User: The target is an anti-sigma factor antagonist from Micromonosporaceae, and the binder is a nanobody. What chemical problem does this site pose?

Expert: The site is a mostly helical surface where hydrophobic side chains lie among serine, threonine and a few charges. A binder has to cover the oily parts while supplying partners for the polar groups it takes out of water. All structures and binding outcomes here come from prediction, with nothing measured.

User: These are the sequences, each numbered consecutively, without an antibody numbering scheme.

Target: MDNAIRTTVADDGTVTVTVLGEIDYSRADDVAQSIRDALIDWSATLVRVDLRDASFIDSTGLGALIEGYRDVTERGGQFLVVNPTESFRRVLDVTGLAGFFGLISSSAGGAIDEARPERTSATGA

Starting nanobody: EVQLVESGGGLVQAGGSLRLSCVASGITSGLHLMAWYRQPPGNERDWVATILYSFTLAADSVKGRFTVSRDNAKNTLYLQMNSLEPEDTATYYCWDLDERIWGQGTLVTVSS

This is the structural model for those sequences.
């Protein structure tokens, strides 16, 4: 059984939860649990959910992301979705959820670069 | 196959209220995320509101005036529209994420 979810912890306490494959009913609970584990086990101040390999998302998967967002922000942390595929970005755009997850609205390349404030004029890159 | 059918549209005076319904039939999976869109005459379809399980979200232009809800026993999504304004005139559509389908729309006309 291939690992569909990978968690990495940086020295600064950033936890990245990388989802491999589809975010659907069969994976939603694991995604939500991985985010909770980051808060509990690692006392994460920043949780990043990396969706570069997550090409399909259903309502159950989005539900897991919403739960993760709420869990992190209720504890004063920061929650970001990074590297969404074009199809996932479209889902977030059409559902009104893109701004909710801290994504800058869809310029080319997605939300590659950022937990940090998006001052487009100064650091544009 | 899933079908979505909207109803409840009609002519209403500014300041009035309407409740739209979207009935889902032929369900093959849970309808956890559904949304309302509207298409004003001569314009593109705009997002209005989303419901995901019990979580709801609405566009800034309708926030505080429109409320999305649903009745799972009836497989029905609702949009309660209060304090209607002429710029709310549009065909309203419901949409389901999991099935990626649209309803046929219901026309709302708000007269001044």
């Amino acid at each position: 059984m291939d690992n569909a979810i990978r968690t990495t912890v940086a020295d600064d306490g950033t936890v990245t939860v990388t989802v491999l494959g589809e975010i659907d009913y069969s994976r939603a609970d694991d995604v939500a649990q991985s985010i909770r584990d980051a808060l509990i086990d690692w006392s994460a101040t920043l949780v990043r959910v990396d969706l570069r390999d997550a090409s399909f998302i259903d309502s159950t998967g989005l539900g897991a992301l919403i739960e993760g967002y709420r869990d992190v922000t209720e504890r004063g942390g920061q929650f970001l979705v990074v590297n969404p595929t074009e199809s996932f970005r479209r889902v977030l755009d059409v559902t009104g959820l893109a701004g909710f997850f801290g994504l800058i609205s869809s310029s080319a390349g997605g939300a590659i670069d950022e937990a940090r404030p998006e001052r487009t004029s100064a650091t544009g890159a | 196959e899933v079908q979505l059918v909207e109803s409840g549209g009609g002519l209403v005076q500014a300041g009035g209220s309407l409740r739209l319904s979207c009935v889902a039939s032929g369900i093959t999976s849970g309808l956890h995320l559904m949304a309302w869109y509207r298409q004003p005459p001569g314009n593109e379809r705009d997002w209005v509101a989303t419901i995901l399980y019990s979580f709801t979200l609405a566009a800034d232009s309708v926030k505080g005036r429109f409320t999305v809800s649903r009745d799972n026993a009836k497989n029905t999504l609702y949009l309660q529209m209060n304090s209607l304004e002429p710029e709310d005139t549009a065909t309203y559509y419901c949409w389901d994420l999991d099935e990626r389908i649209w309803g046929q729309g219901t026309l709302v006309t708000v007269s001044s």

Each variant is compared with the reference, the best design so far. What does L33S do in the nanobody's CDR1?

Expert: It is predicted to impair binding severely. L33 rests against target T95, whereas the serine variant has no reliable pose. Leucine may supply nonpolar bulk of a size and shape that this spot needs.

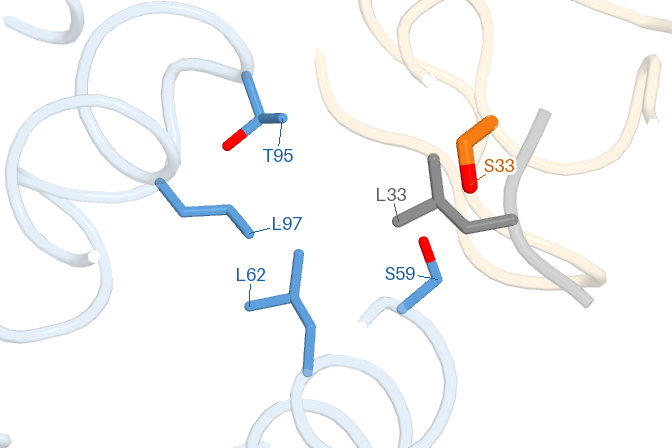
L33S is shown near target S59, L62, T95 and L97, with the old side chain gray, the new one orange and target residues blue. These views use one predicted model apiece and draw its polar contacts as dashes; the text follows the consensus of the predictions, so the two can differ.

User: And S54D, in CDR2?

Expert: Predicted binding is essentially unchanged. S54 has no lasting target contact, and aspartate forms a salt bridge with target R70, while binder W95 loses its packing on target T95. An exposed charge pair may barely repay the cost of shedding water. The starting design remains the reference.

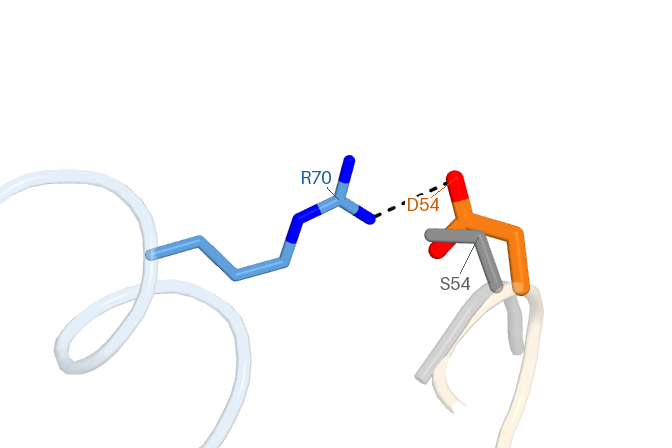
S54D is shown with target R70, the old binder laid onto the new pose.

User: What about L33S+Y53P?

Expert: The pair is predicted to impair binding greatly. L33's packing on target T95 and Y53's hydrogen bond to target T60 give way to an unresolved pose. L33S alone does as much, so the proline's own effect is unknown.

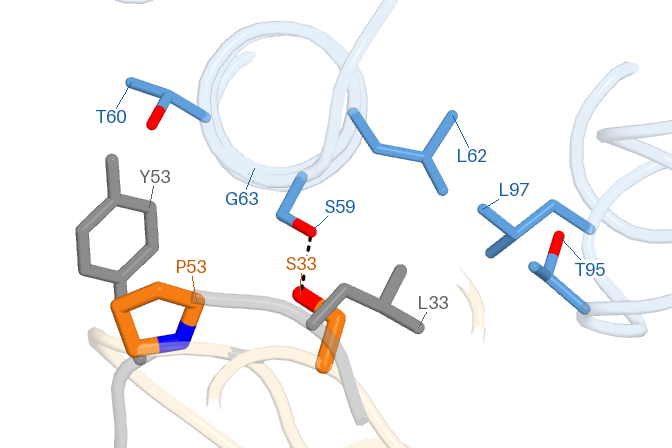
L33S+Y53P is shown with target S59, T60, L62, G63, T95 and L97.

User: How does H32Q fare in CDR1?

Expert: It makes little difference to predicted binding. Glutamine keeps histidine's packing on target S59 but drops the hydrogen bond. The pose moves, binder L52 leaves target G63, and the backbone of binder L33 bonds to S59, perhaps compensating.

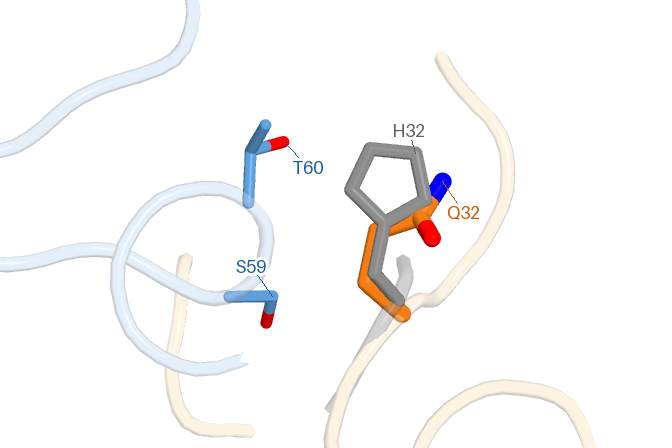
H32Q is shown beside target S59 and T60.

User: What happens with L97F in CDR3?

Expert: This swap is predicted to improve binding, and it becomes the reference. Leucine touches target D58, S59 and V91; phenylalanine keeps these and reaches target L62. The larger ring probably fills a hydrophobic space more completely. As the pose adjusts, binder W47 gains target V94, while binder L33 and L52 lose target T95 and G63, respectively.

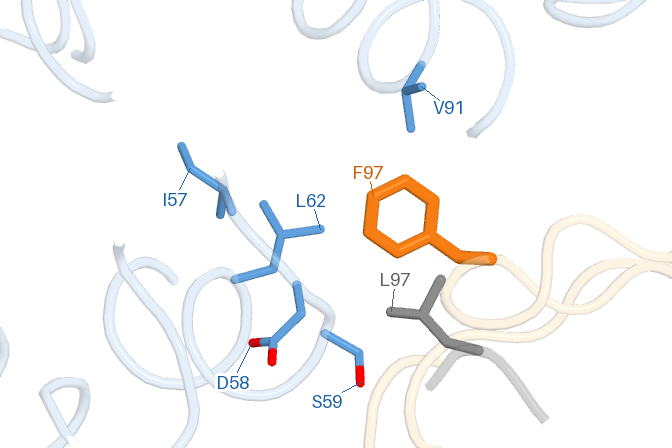
L97F is shown among target I57, D58, S59, L62 and V91.

User: With F97 in place, what does S54D+R100D do?

Expert: Together they are predicted to improve binding, and both carry forward. D54 gains the salt bridge to target R70. In CDR3, R100 only grazes target R116, and D100 has no stable contact. The binder resettles, regaining L33 on target T95 and L52 on target S59 and G63, while its W47 and L57 lose some packing. Removing a positive charge near target arginines could help, but neither swap is tested alone on this reference.

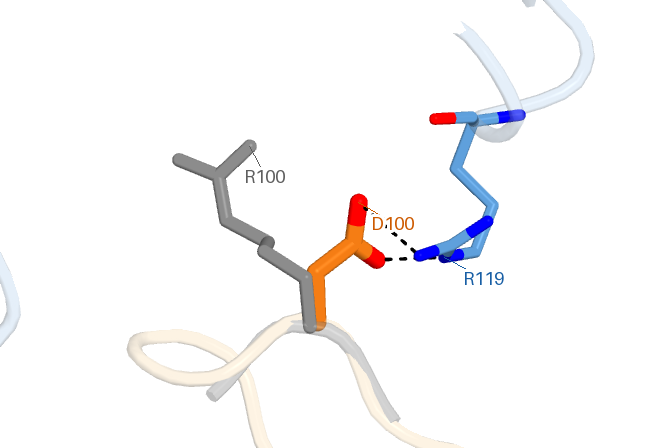
R100D is shown with target R119, the old binder laid onto the new pose.

User: What if the ring at 97 changes, with F97H?

Expert: Histidine is predicted to impair binding. F97 lies against target D58, S59, L62, V91 and T95, and H97 retains only V91. A smaller, more polar ring seems a poorer match for this largely nonpolar spot.

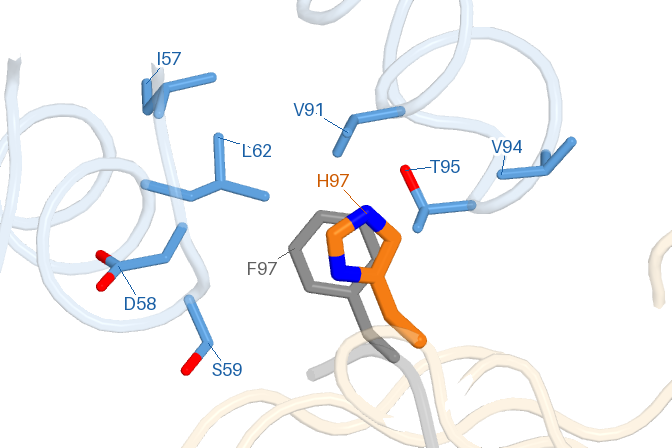
F97H is shown among target I57, D58, S59, L62, V91, V94 and T95.

User: And T50H, in CDR2?

Expert: The prediction is that it impairs binding sharply. T50 hydrogen-bonds to the backbone of target T95, and with histidine no dependable pose emerges. The ring may be too large for such a close approach.

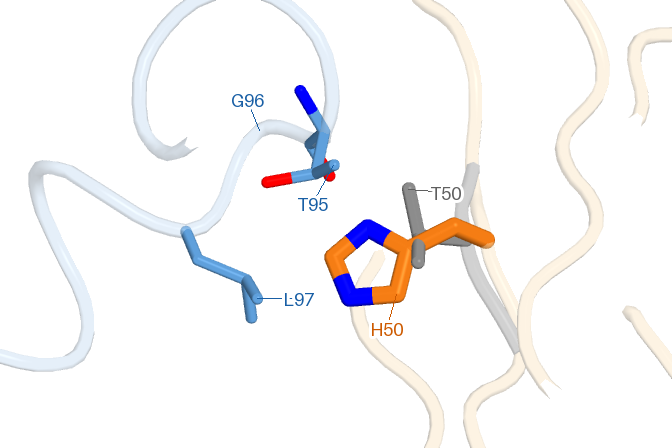
T50H is shown near target T95, G96 and L97, the variant laid onto the earlier design's pose.

User: How about F55M, in the same loop?

Expert: Methionine is predicted to impair binding. F55 covers target I66, R70 and F100; M55 keeps I66 and F100 but loses R70, and binder L52 slips off target G63. A flat ring probably covers this patch better than a flexible chain.

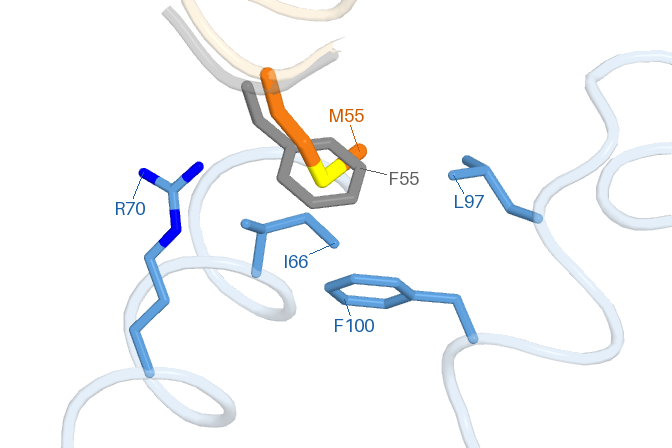
F55M is shown with target I66, R70, L97 and F100.

User: What does T50V do?

Expert: Predicted binding holds about level. Valine cannot make threonine's hydrogen bond and only brushes target T95, but binder W47 now bonds to that backbone. Binder L33 gains a backbone bond to target S59, while some packing on target S59 and G63 goes. Since valine matches threonine's shape, size seems to matter more here than the hydroxyl. The reference keeps T50.

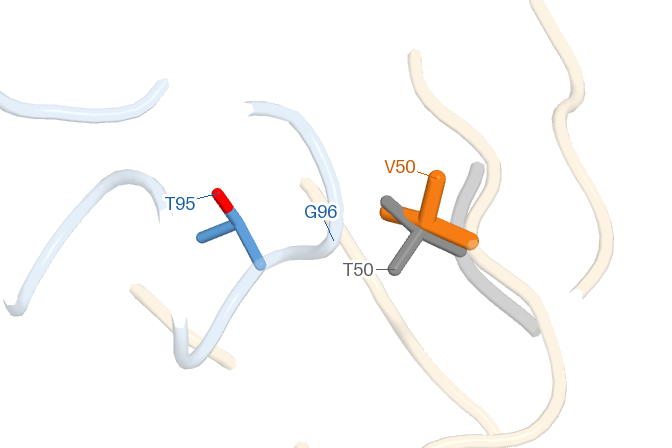
T50V is shown beside target T95 and G96.

User: And W95F, in CDR3?

Expert: It is predicted to impair binding heavily. Tryptophan spans target V94 and T95, while phenylalanine reaches only V94. In the altered pose, binder T50 packs against target T95 and binder H32 leaves target S59. The broader indole may be needed to seat the binder, though the contact changes look small for such a loss.

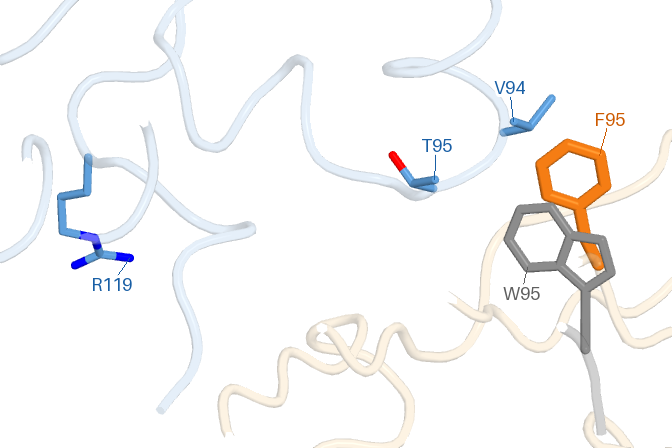
W95F is shown with target V94, T95 and R119.

User: What about D54Y+L57K, both in CDR2?

Expert: This combination is predicted to impair binding greatly. Y54 replaces the salt bridge to target R70 with a hydrogen bond and packing. L57 lies on target L97, whereas K57 meets target G96 and F100. The pose moves, costing binder L33 and F97 their contact with target T95, and binder L52 its contact with target S59. A charge beside hydrophobic residues could be costly, but the two effects cannot be separated.

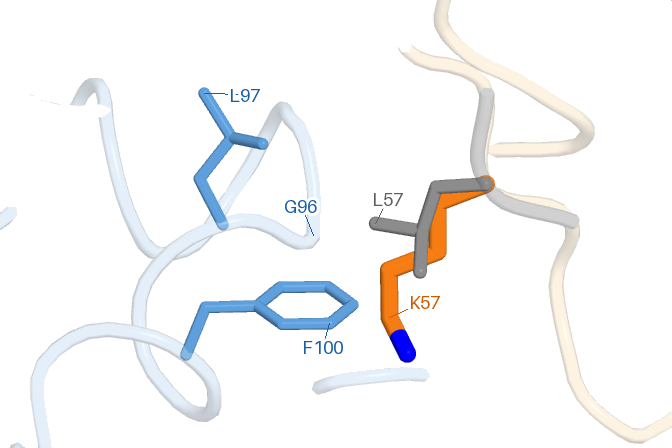
L57K is shown near target G96, L97 and F100.

User: What does L31G do in CDR1?

Expert: Glycine is predicted to improve binding, and this variant becomes the reference. L31 has no persistent contact, and G31 scarcely meets target S59. The pose shifts and the backbone of binder L33 bonds to S59, while binder H32 loses packing there and binder L52 and Y53 leave target G63. Glycine may let the loop settle more easily, but that bond also appears in neutral variants, so the contacts do not fully explain the gain.

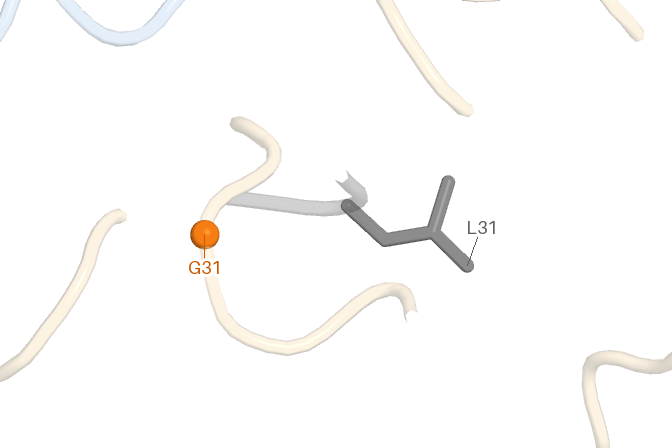
L31G is shown with the old binder laid onto the new pose and no target residue close enough to draw.

User: Binder D98 in CDR3 sits near the like charge of target D58. How does D98Y fare?

Expert: It is predicted to impair binding severely. Tyrosine removes that charge pairing and keeps the packing and hydrogen bonds at target S59. However, the pose changes, binder F97 loses target D58 and L62, and binder L33 loses its bond to S59. The bulky ring plausibly displaces these neighbors.

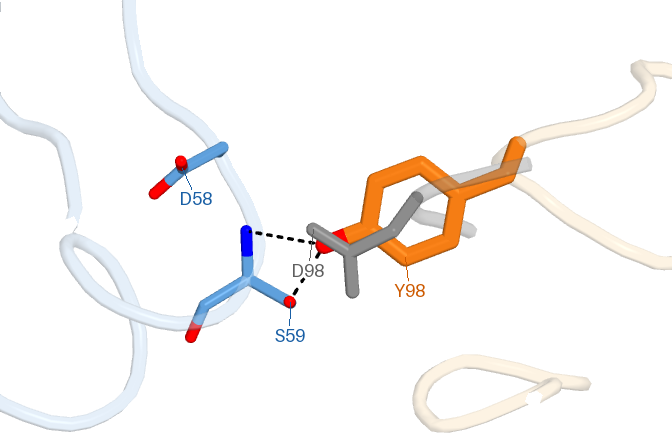
D98Y is shown beside target D58 and S59.

User: And D54E?

Expert: No real change in binding is predicted. The pose shifts, and glutamate loses the salt bridge to target R70 without finding another steady partner. As with S54D alone, that bridge appears to contribute little. D54 stays.

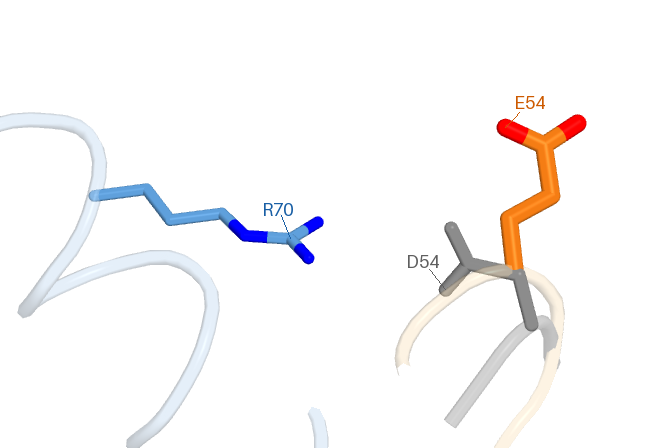
D54E is shown with target R70.

User: What happens with L33F?

Expert: Phenylalanine is predicted to impair binding. It keeps leucine's backbone bond to target S59 and contact with target T95, and adds packing on target S59, L62 and L97. Yet the binder moves, its W95 losing target V94 and its F97 losing target T95. The ring seems to gain contacts at its neighbors' expense.

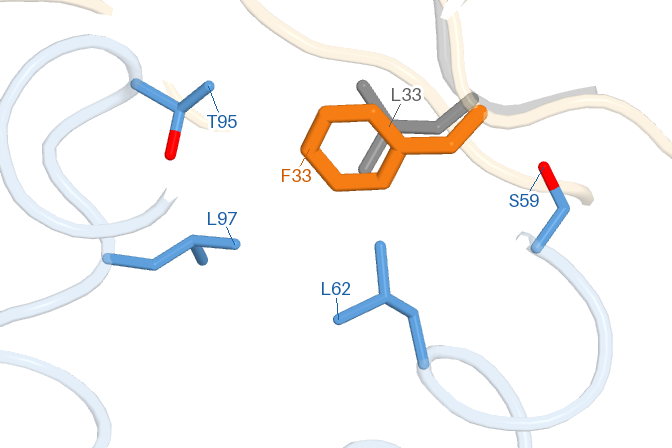
L33F is shown among target S59, L62, T95 and L97.

User: How about D98E?

Expert: Predicted binding stays much the same, so D98 is retained. Despite a shift in pose, glutamate preserves the packing and hydrogen bonds at target S59, still close to target D58. Either acid appears to suit this position.

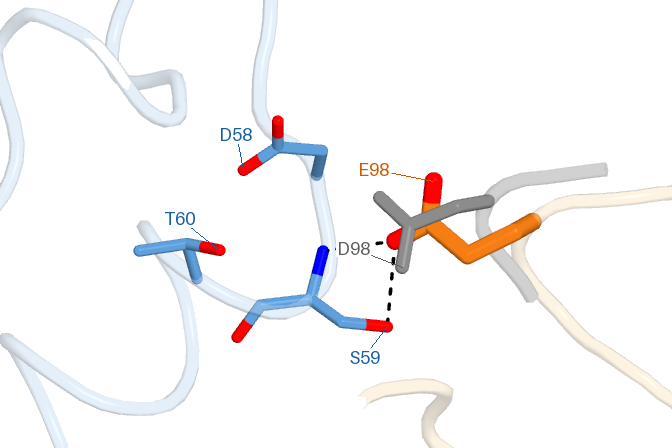
D98E is shown with target D58, S59 and T60.

User: And L33Y?

Expert: Tyrosine is predicted to impair binding by a wide margin. The backbone bond to target S59 survives, but the side chain trades target T95 for target L62 and L97, and the changed pose takes binder L52 off S59. Aromatic bulk plus a hydroxyl in nonpolar surroundings may explain the loss.

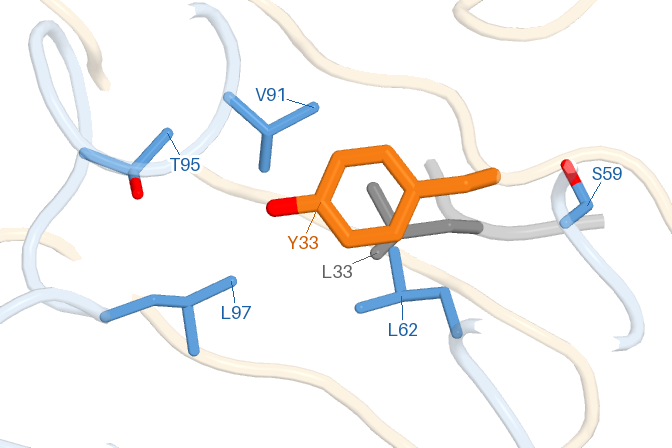
L33Y is shown among target S59, L62, V91, T95 and L97.

User: Which design is best overall?

Expert: The one carrying L31G+S54D+L97F+R100D. It is predicted to improve binding greatly over the start, with moderate confidence in the modelled interface.

Final nanobody: EVQLVESGGGLVQAGGSLRLSCVASGITSGGHLMAWYRQPPGNERDWVATILYDFTLAADSVKGRFTVSRDNAKNTLYLQMNSLEPEDTATYYCWDFDEDIWGQGTLVTVSS

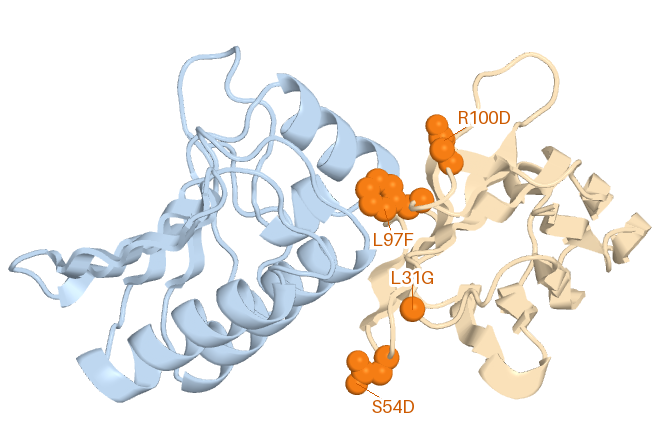
The final complex is shown with the target pale blue, the binder pale orange and the side chains that differ from the start as orange spheres.

User: So what does this target want from a binder?

Expert: The predictions favor hydrophobic side chains of well-matched size: binder F97 against target L62 and V91, W95 over target V94 and T95, F55 on target I66, R70 and F100, and L33 on target T95. Binder L57 lies on target L97 and F100, and framework Y37 and W47 meet target V94 to G96, though none of these three is tested alone.

They also favor an acid at binder 98 bonding to target S59, compact threonine or valine at 50, and glycine at 31. The salt bridge from binder 54 looks optional, and D100 has support only alongside D54.

The swaps to avoid, by these predictions, are serine or aromatic rings at binder 33, bulky rings at 50 or 98, and smaller or more polar replacements for the aromatics at 55, 95 and 97.